User: What surface does this 63-residue minibinder cover on its target, the pentacotripeptide-repeat region of a PRORP domain-containing protein from Selaginella moellendorffii?

Target: MFYSLPLRNEHSWNAYVAAFARVGDIERAKSAFDQIPEQDQISWSVLLAAQAHFGDSTLAIATFDEMRVSVAPEEACFALVLTSCSRKGKLYNGRCCFTSMRYDFGVSPSRPHYCCMIDLLARSGHLEDCEKLILTMPFEPQVLEWIALLSACSSHGDNERGARAAKSLTRFQHGAAYVLLANANIPKLTGTK

Starting binder: HKKYTPAEQASQNLKLDQAVDLAQKLKREGNTELLEIVRKAMSQVEYSKEQLPYKEELDRIFS

Here is the predicted structure of the unmutated complex.
Amino acid sequence: MFYSLPLRNEHSWNAYVAAFARVGDIERAKSAFDQIPEQDQISWSVLLAAQAHFGDSTLAIATFDEMRVSVAPEEACFALVLTSCSRKGKLYNGRCCFTSMRYDFGVSPSRPHYCCMIDLLARSGHLEDCEKLILTMPFEPQVLEWIALLSACSSHGDNERGARAAKSLTRFQHGAAYVLLANANIPKLTGTK
Amino acid sequence: HKKYTPAEQASQNLKLDQAVDLAQKLKREGNTELLEIVRKAMSQVEYSKEQLPYKEELDRIFS
């Protein structure tokens, strides 16, 4: 009697992990994942997505750290991890993830990856690095990138950078609003209240 | 409603959270000029179906 080929067993295991992941049963999804003889990119991705969506962002970050030494993560996995890092304020893990994406795995970051990094830097108060990333990324900055910087500047009392971010936002409006912001009533961005 | 990949969705949600926080802060502070700049800029944003709660919250803050 001859058992199924490993690929068929892996497809069955992946479906099993996915079934628990869909209902948010993270513990059973992890248990099923652990029984897989050879976890592949699909198994890791399904587990990671379930943990990021239904579980603790800290758990997703830890799973990613194991994943990246076992398989090459796909583009979406990096975005899920960067999102998790931003939610938990894990700047070191997020920077490592973003750097490794290009240099260890040869995956060029897309707009969503840059945007996650921008949010992480902004939330962490690294406002110079945040502004630099907005200005140097290979995509045109849009409203939400400038909003992230402005929000962080407001929270951290960076009035000059905040004024620059607000000025950039007026590019999506009439020029008259741009002039009013630049010349008069620059909003207080310091949280002295 | 715009359809986003999972990566785009995750990235957009982070930024939309920031937009809500900023708008709430500006409204509490009475910074109506900056709040209006934010409102006008946010009118350019395209929302997915899953992101409509963010739009509804922002619209309430801006009103």
């Amino acid at each position: 009697m001859f058992y199924s080929l490993p690929l068929r067993n892996e497809h069955s295991w992946n479906a099993y992990v996915a079934a628990f992941a869909r209902v948010g049963d993270i513990e059973r999804a992890k248990s099923a994942f652990d029984q897989i003889p050879e976890q592949d990119q699909i198994s890791w991705s399904v587990l990671l997505a379930a943990q990021a969506h239904f579980g603790d962002s800290t758990l997703a970050i830890a799973t990613f750290d194991e994943m990246r030494v076992s398989v090459a993560p796909e583009e979406a996995c990096f975005a899920l991890v960067l999102t998790s890092c931003s939610r938990k304020g894990k700047l070191y893990n997020g920077r490592c993830c973003f750097t490794s994406m290009r240099y260890d795995f040869g995956v060029s970051p897309s707009r969503p990856h840059y945007c996650c990094m921008i949010d992480l830097l902004a939330r962490s108060g690294h406002l110079e690095d945040c502004e630099k990333l907005i200005l140097t990324m290979p995509f045109e900055p849009q409203v939400l990138e400038w909003i992230a910087l402005l929000s962080a500047c407001s929270s951290h009392g960076d009035n000059e950078r905040g004024a620059r971010a607000a000025k950039s936002l007026t590019r999506f409006q009439h020029g008259a609003a741009y002039v009013l912001l630049a010349n008069a009533n620059i909003p207080k961005l310091t949280g002295t209240k | 409603h715009k359809k986003y990949t999972p990566a785009e969705q995750a990235s957009q949600n982070l930024k939309l959270d920031q937009a809500v926080d900023l708008a709430q802060k500006l409204k509490r502070e009475g910074n109506t000029e900056l709040l209006e700049i934010v409102r006008k800029a946010m009118s350019q944003v395209e929302y997915s179906k899953e992101q409509l709660p963010y739009k509804e919250e922002l619209d309430r803050i801006f009103s």

Model: It covers a row of helices with a hydrophobic patch at Val143, Leu144, Ile147 and Leu150, flanked by polar Asp119 and Ser151. The binder's first helix runs from target Pro112 to Ser154, and its second reaches Leu169 through Gln173. All structures and binding effects here are predictions, as none of these binders has been made or assayed.

Residues numbered above 63 are the target's, and the rest are the binder's. Each candidate is built on and compared with the parent, the best design so far.

User: What does A10V+Q44A do?

Model: Ala10 in the first helix grazes target Thr83, and Gln44 in the second rests on Phe172. Predicted binding is about the same, so the parent stays. Val10 sits more fully against Thr83, and Ala44 still reaches Phe172, suggesting that contact needs little side chain.

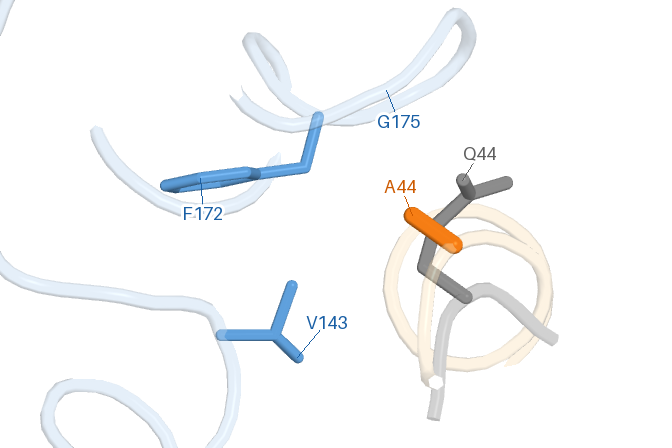
Q44A is shown by target Val143 and Phe172, with the old side chain gray, the new one orange and target residues blue. Only one of the repeated predictions is pictured each time, with dashes for its possible hydrogen bonds; the text counts only contacts that most of the models share.

User: What about A41Q?

Model: Ala41 in the second helix lies against target Val143 and Leu169. The mutation is predicted to destabilize the complex and is dropped. Gln41 keeps both partners and the first helix gains contacts, but binder Val45 loses Val143. Glutamine may be too bulky for this close approach.

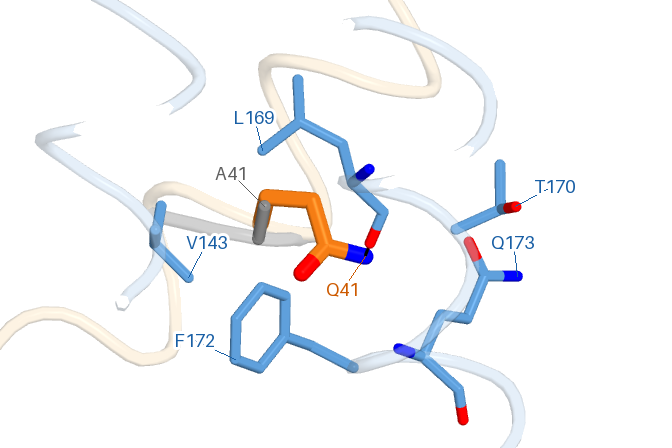
A41Q is shown among target Val143, Leu169 and Phe172.

User: How does Q12D fare?

Model: Gln12 in the first helix only brushes target Leu144. Predicted affinity holds level, and the parent stands. Aspartate makes the same marginal contact, which may be why its charge matters little.

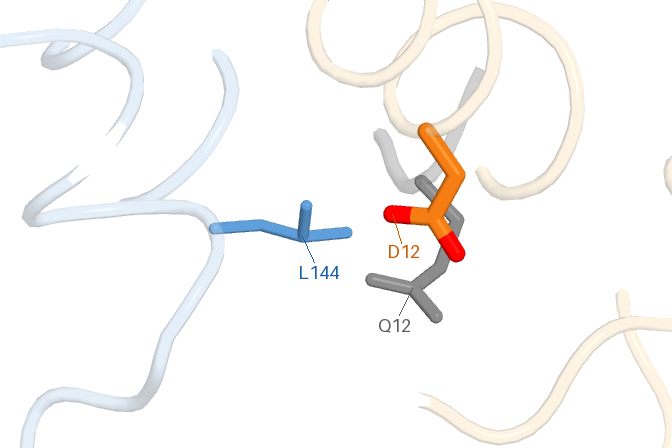
Q12D appears beside target Leu144.

User: And L14Q+E33I?

Model: Leu14 in the first helix meets target Thr83 and Asp119, while Glu33 in the second skims Asn185. The predicted effect is neutral, and neither is kept. Gln14 hydrogen-bonds to Ser86 and Ile33 reaches Leu189, but binder Gln18 loses its hydrogen bond to Asp119. Gains and losses may cancel.

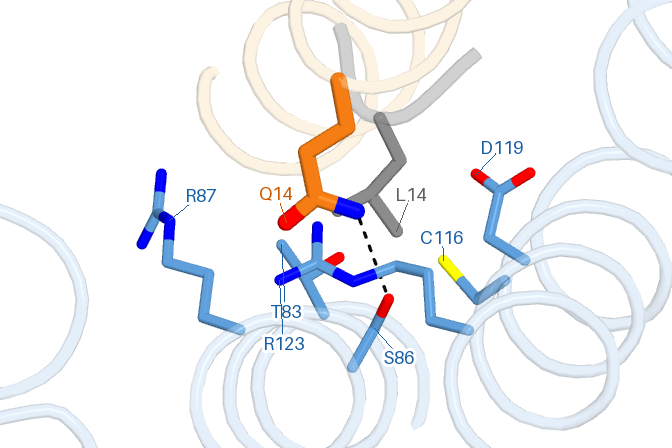
L14Q is shown with target Thr83, Ser86, Asp119 and Arg123.

User: What happens with E29M?

Model: Glu29, late in the first helix, has no lasting target contact. Predicted binding hardly moves, so the parent remains. Methionine finds no partner either, although binder Lys25 gains a hydrogen bond to the backbone of Ser154.

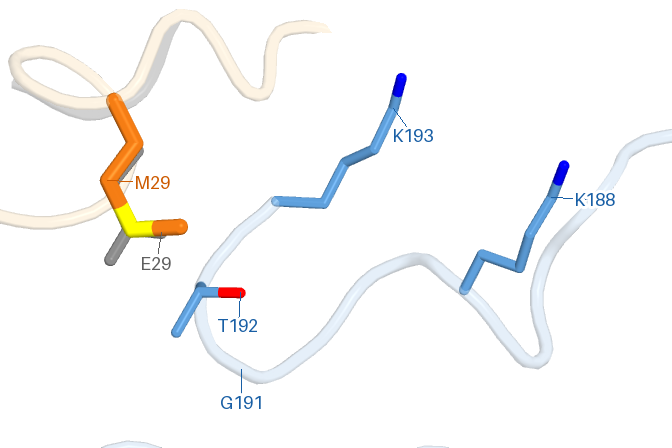
E29M is drawn with target Lys188, Thr192 and Lys193.

User: What comes of E36L?

Model: Glu36 in the second helix makes no persistent contact with the target. The complex is predicted to be about as stable, and the mutation is set aside. Leu36 just grazes Gln173, probably burying too little surface to matter.

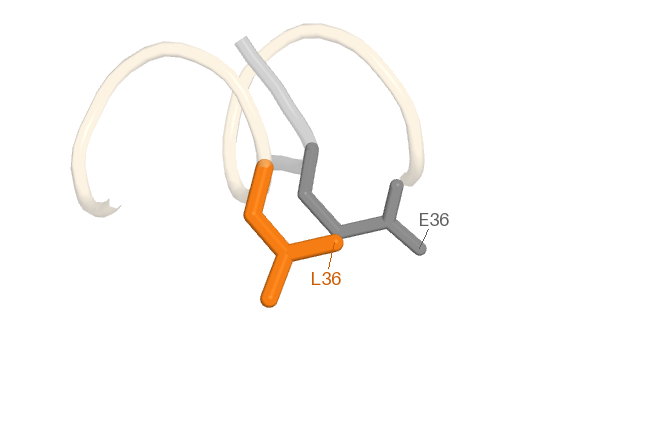
E36L is shown with no target residue near enough to draw.

User: How about A7E?

Model: Ala7, early in the first helix, lightly touches target Ala76, Ala79 and Pro112. Predicted affinity increases, and this candidate becomes the parent. Glu7 settles against those same residues without a salt bridge, so its reach may matter more than its charge. Further along, binder Gln12 meets Leu144, Lys15 meets Ala148 and the Leu14 backbone hydrogen-bonds to Arg123, though Gln18 loses its bond to Asp119. The helix may be seated a little differently.

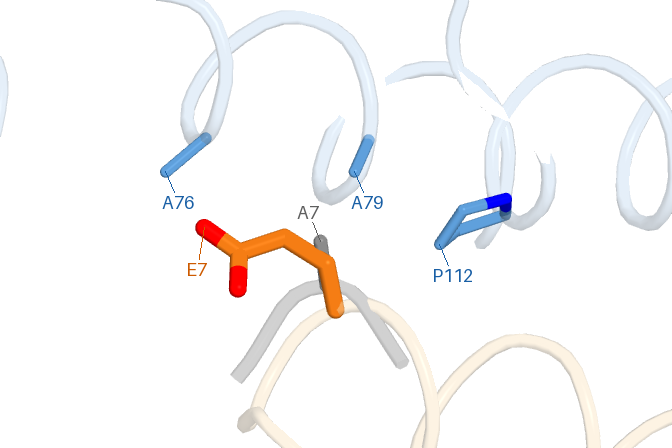
A7E is shown with target Ala76, Ala79 and Pro112.

User: What does Q12R+V38L do?

Model: Gln12 now leans on target Leu144, and Val38 in the second helix on Ile147. The predicted effect is negative, so the pair is discarded. Both new side chains keep those partners, but Glu7 loses Pro112 and the Leu14 backbone loses Arg123. Added bulk may shift the first helix, though this candidate cannot show which mutation is responsible.

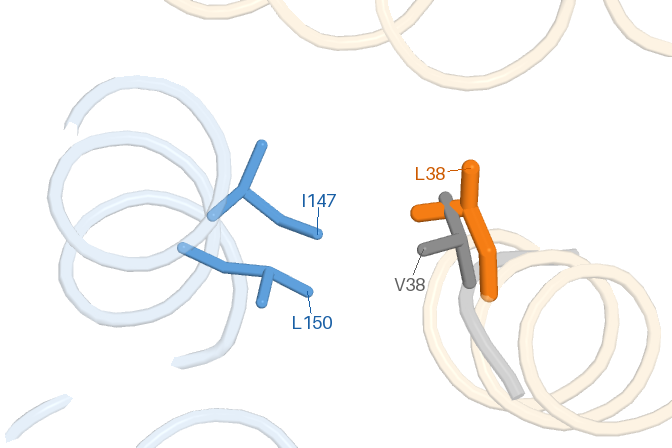
V38L appears next to target Ile147 and Leu150.

User: And K15L+A41S?

Model: Lys15 in the first helix lies against target Cys115, Leu144 and Ala148 and forms a salt bridge with Glu145. Ala41 touches Val143 and Leu169. Predicted binding is stronger, and both mutations join A7E in the parent. Leu15 gives up the salt bridge and nestles against Cys115, Asp119 and Leu144, while Ser41 keeps alanine's partners. Binder Gln18 regains its bond to Asp119 and presses against Ala148 and Ser151. Leucine may suit this partly nonpolar site because burying lysine's charge is costly, but the pair alone cannot assign credit.

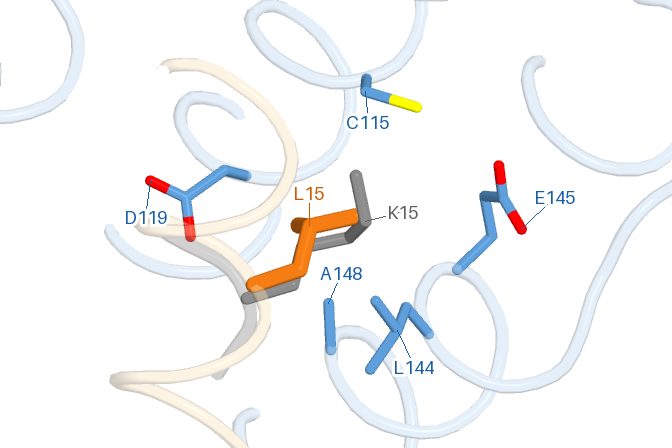
K15L is shown among target Cys115, Asp119, Leu144 and Glu145.

User: What follows from E7A+S41A?

Model: Glu7 contacts target Ala76, Ala79 and Pro112, and Ser41 contacts Val143 and Leu169. Predicted affinity is essentially unchanged, so the parent keeps Glu7 and Ser41. Ala7 retains only Pro112, while Ala41 matches serine's contacts. Glu7 may matter less in this background, though the contacts do not explain why.

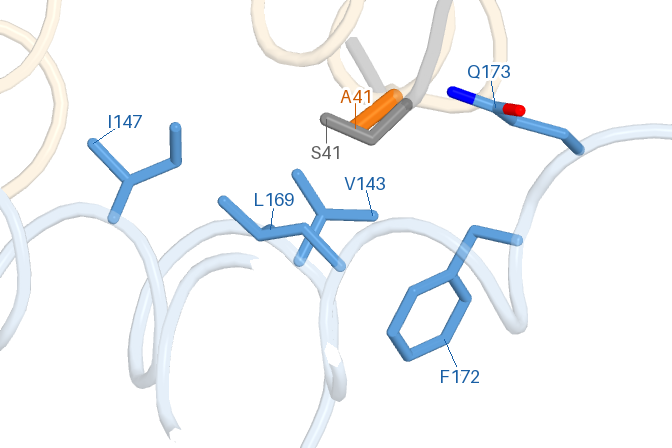
S41A is drawn with target Val143, Ile147 and Leu169.

User: How does E8K+L16F compare?

Model: In the first helix, Glu8 rests on target Pro112 and Leu16 on Leu144. Predicted binding is similar, and neither is adopted. Phe16 keeps Leu144, but Lys8 scarcely reaches Pro112, Glu7 loses it and Val45 loses Leu144. These contacts seem to tolerate some loosening.

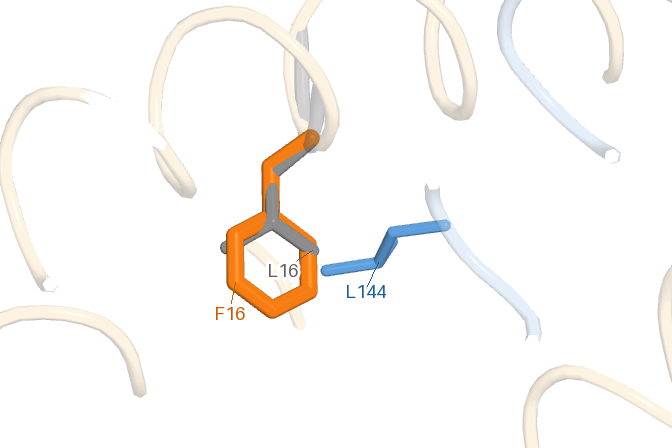
L16F appears beside target Leu144.

User: What about S41A alone?

Model: Ser41 sits against target Val143 and Leu169. The predicted effect is neutral, and serine stays. Alanine touches the same residues, so either small side chain appears to serve. That points to K15L as the source of the gain from K15L+A41S.

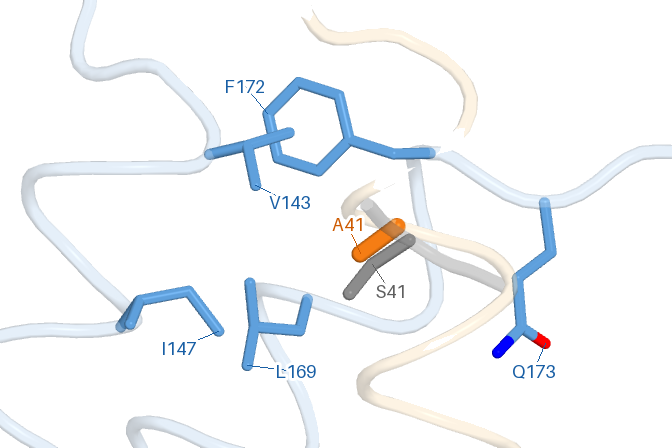
S41A is shown near target Val143, Leu169 and Phe172.

User: What does D17R do?

Model: Asp17 in the first helix makes glancing contact with target Arg123. Reversing the charge leaves predicted affinity about level, and the parent stands. Arg17 is similarly distant, perhaps too far for much repulsion, although the Leu14 backbone loses its bond to Arg123.

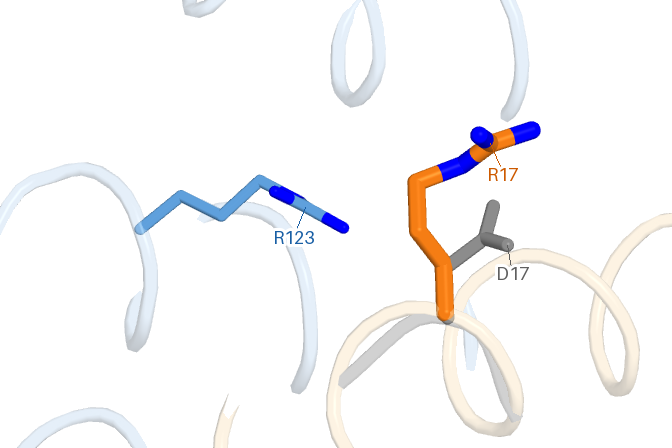
D17R is drawn with target Arg123.

User: And E29Q?

Model: Glu29 still has no regular partner on the target. Predicted binding is neither stronger nor weaker, so glutamate remains. Glutamine stays unengaged, as methionine does, suggesting that this position lies outside the interface.

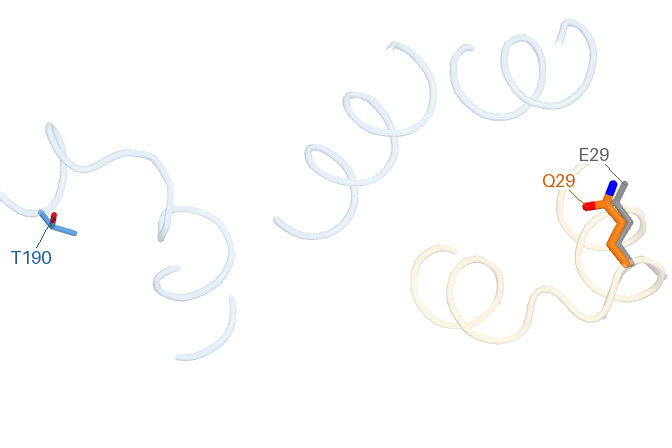
E29Q is shown with target Thr190.

User: How does V38L fare alone?

Model: Val38 lies against target Ile147. The predicted stability of the complex changes little, and valine is retained. Leu38 keeps Ile147, while Ser41 loses Leu169 and Val45 loses Val143. This casts suspicion on Q12R in the Q12R+V38L pair, but the parents differ, so it is not proof.

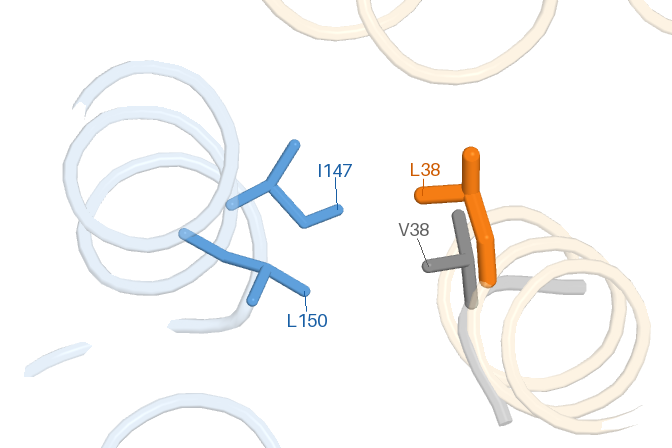
V38L is drawn beside target Ile147 and Leu150.

User: What happens with E33S+I37L?

Model: In the second helix, Glu33 has no consistent contact, while Ile37 touches target Thr170 and hydrogen-bonds through its backbone to Gln173. The predicted effect is negligible, and the parent is unchanged. Both new residues reach Pro187, and Leu37 also meets Ala166, Leu169 and Thr170. However, the Gln173 bond disappears, Ser41 leaves Val143 and Leu169, and Gln44 leaves Phe172. The helix seems to trade contact at one end for contact at the other.

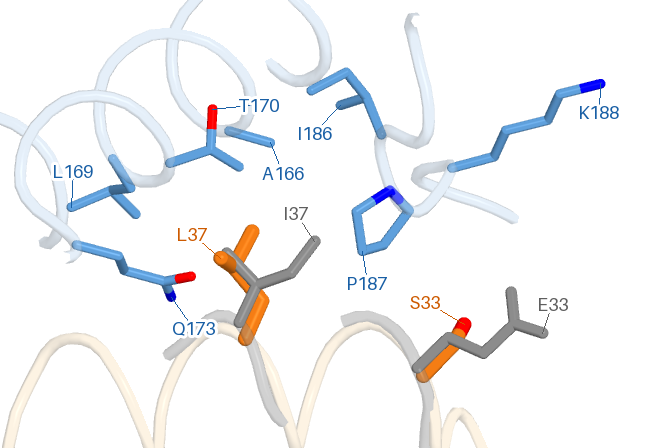
E33S+I37L is shown with target Ala166, Leu169, Thr170 and Pro187.

User: What comes of Q9E+S41A?

Model: Gln9 in the first helix has no sustained contact, and Ser41 touches target Val143 and Leu169. Predicted binding is comparable, and neither mutation is kept. Glu9 also stays free and Ala41 keeps serine's partners, which is probably why little changes.

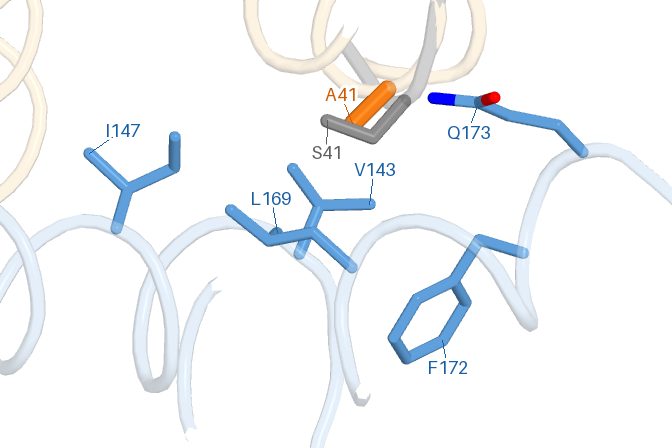
S41A appears with target Val143, Leu169 and Gln173.

User: What about Q18R?

Model: Gln18 in the first helix hydrogen-bonds to target Asp119 and Ser151 and lies against Arg123 and Ala148. Predicted affinity stays about the same, so glutamine is kept. Arg18 forms a salt bridge with Asp119 but loses Ser151 and brings its positive charge close to Arg123, which probably offsets the attraction.

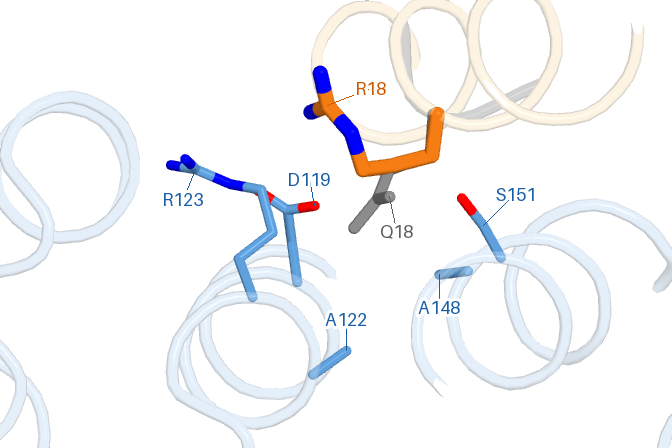
Q18R is shown among target Asp119, Arg123 and Ser151.

User: Which design is best overall, and what does this target want from a binder?

Model: The best design is A7E+K15L+A41S, with far stronger predicted binding than the start and a confidently modelled interface.

Final binder: HKKYTPEEQASQNLLLDQAVDLAQKLKREGNTELLEIVRKSMSQVEYSKEQLPYKEELDRIFS

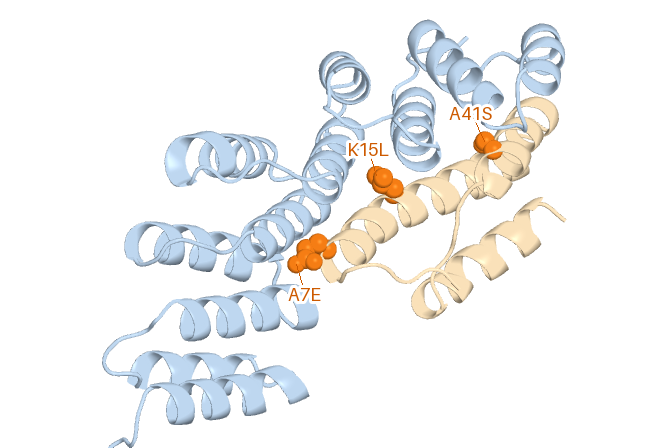
The final complex shows the target in pale blue and the binder in pale orange, with the A7E+K15L+A41S side chains as orange spheres.

The predictions favor hydrophobic side chains at binder positions 15, 16, 22, 34, 38, 42 and 45, covering target Val143, Leu144, Ile147 and Leu150. The clearest case is leucine over lysine at 15, even at the cost of a salt bridge. Alongside, polar Gln18 links Asp119 and Ser151, and Lys25 bonds to Ser154. Glutamate at 7 extends the interface toward Ala76 and Ala79, though it appears dispensable once Leu15 is present.

Position 41 does best small, as alanine or serine. The predictions disfavor glutamine there, as well as the Q12R+V38L pair, and show no benefit from the mutations tried at peripheral positions 9, 17, 29 and 36.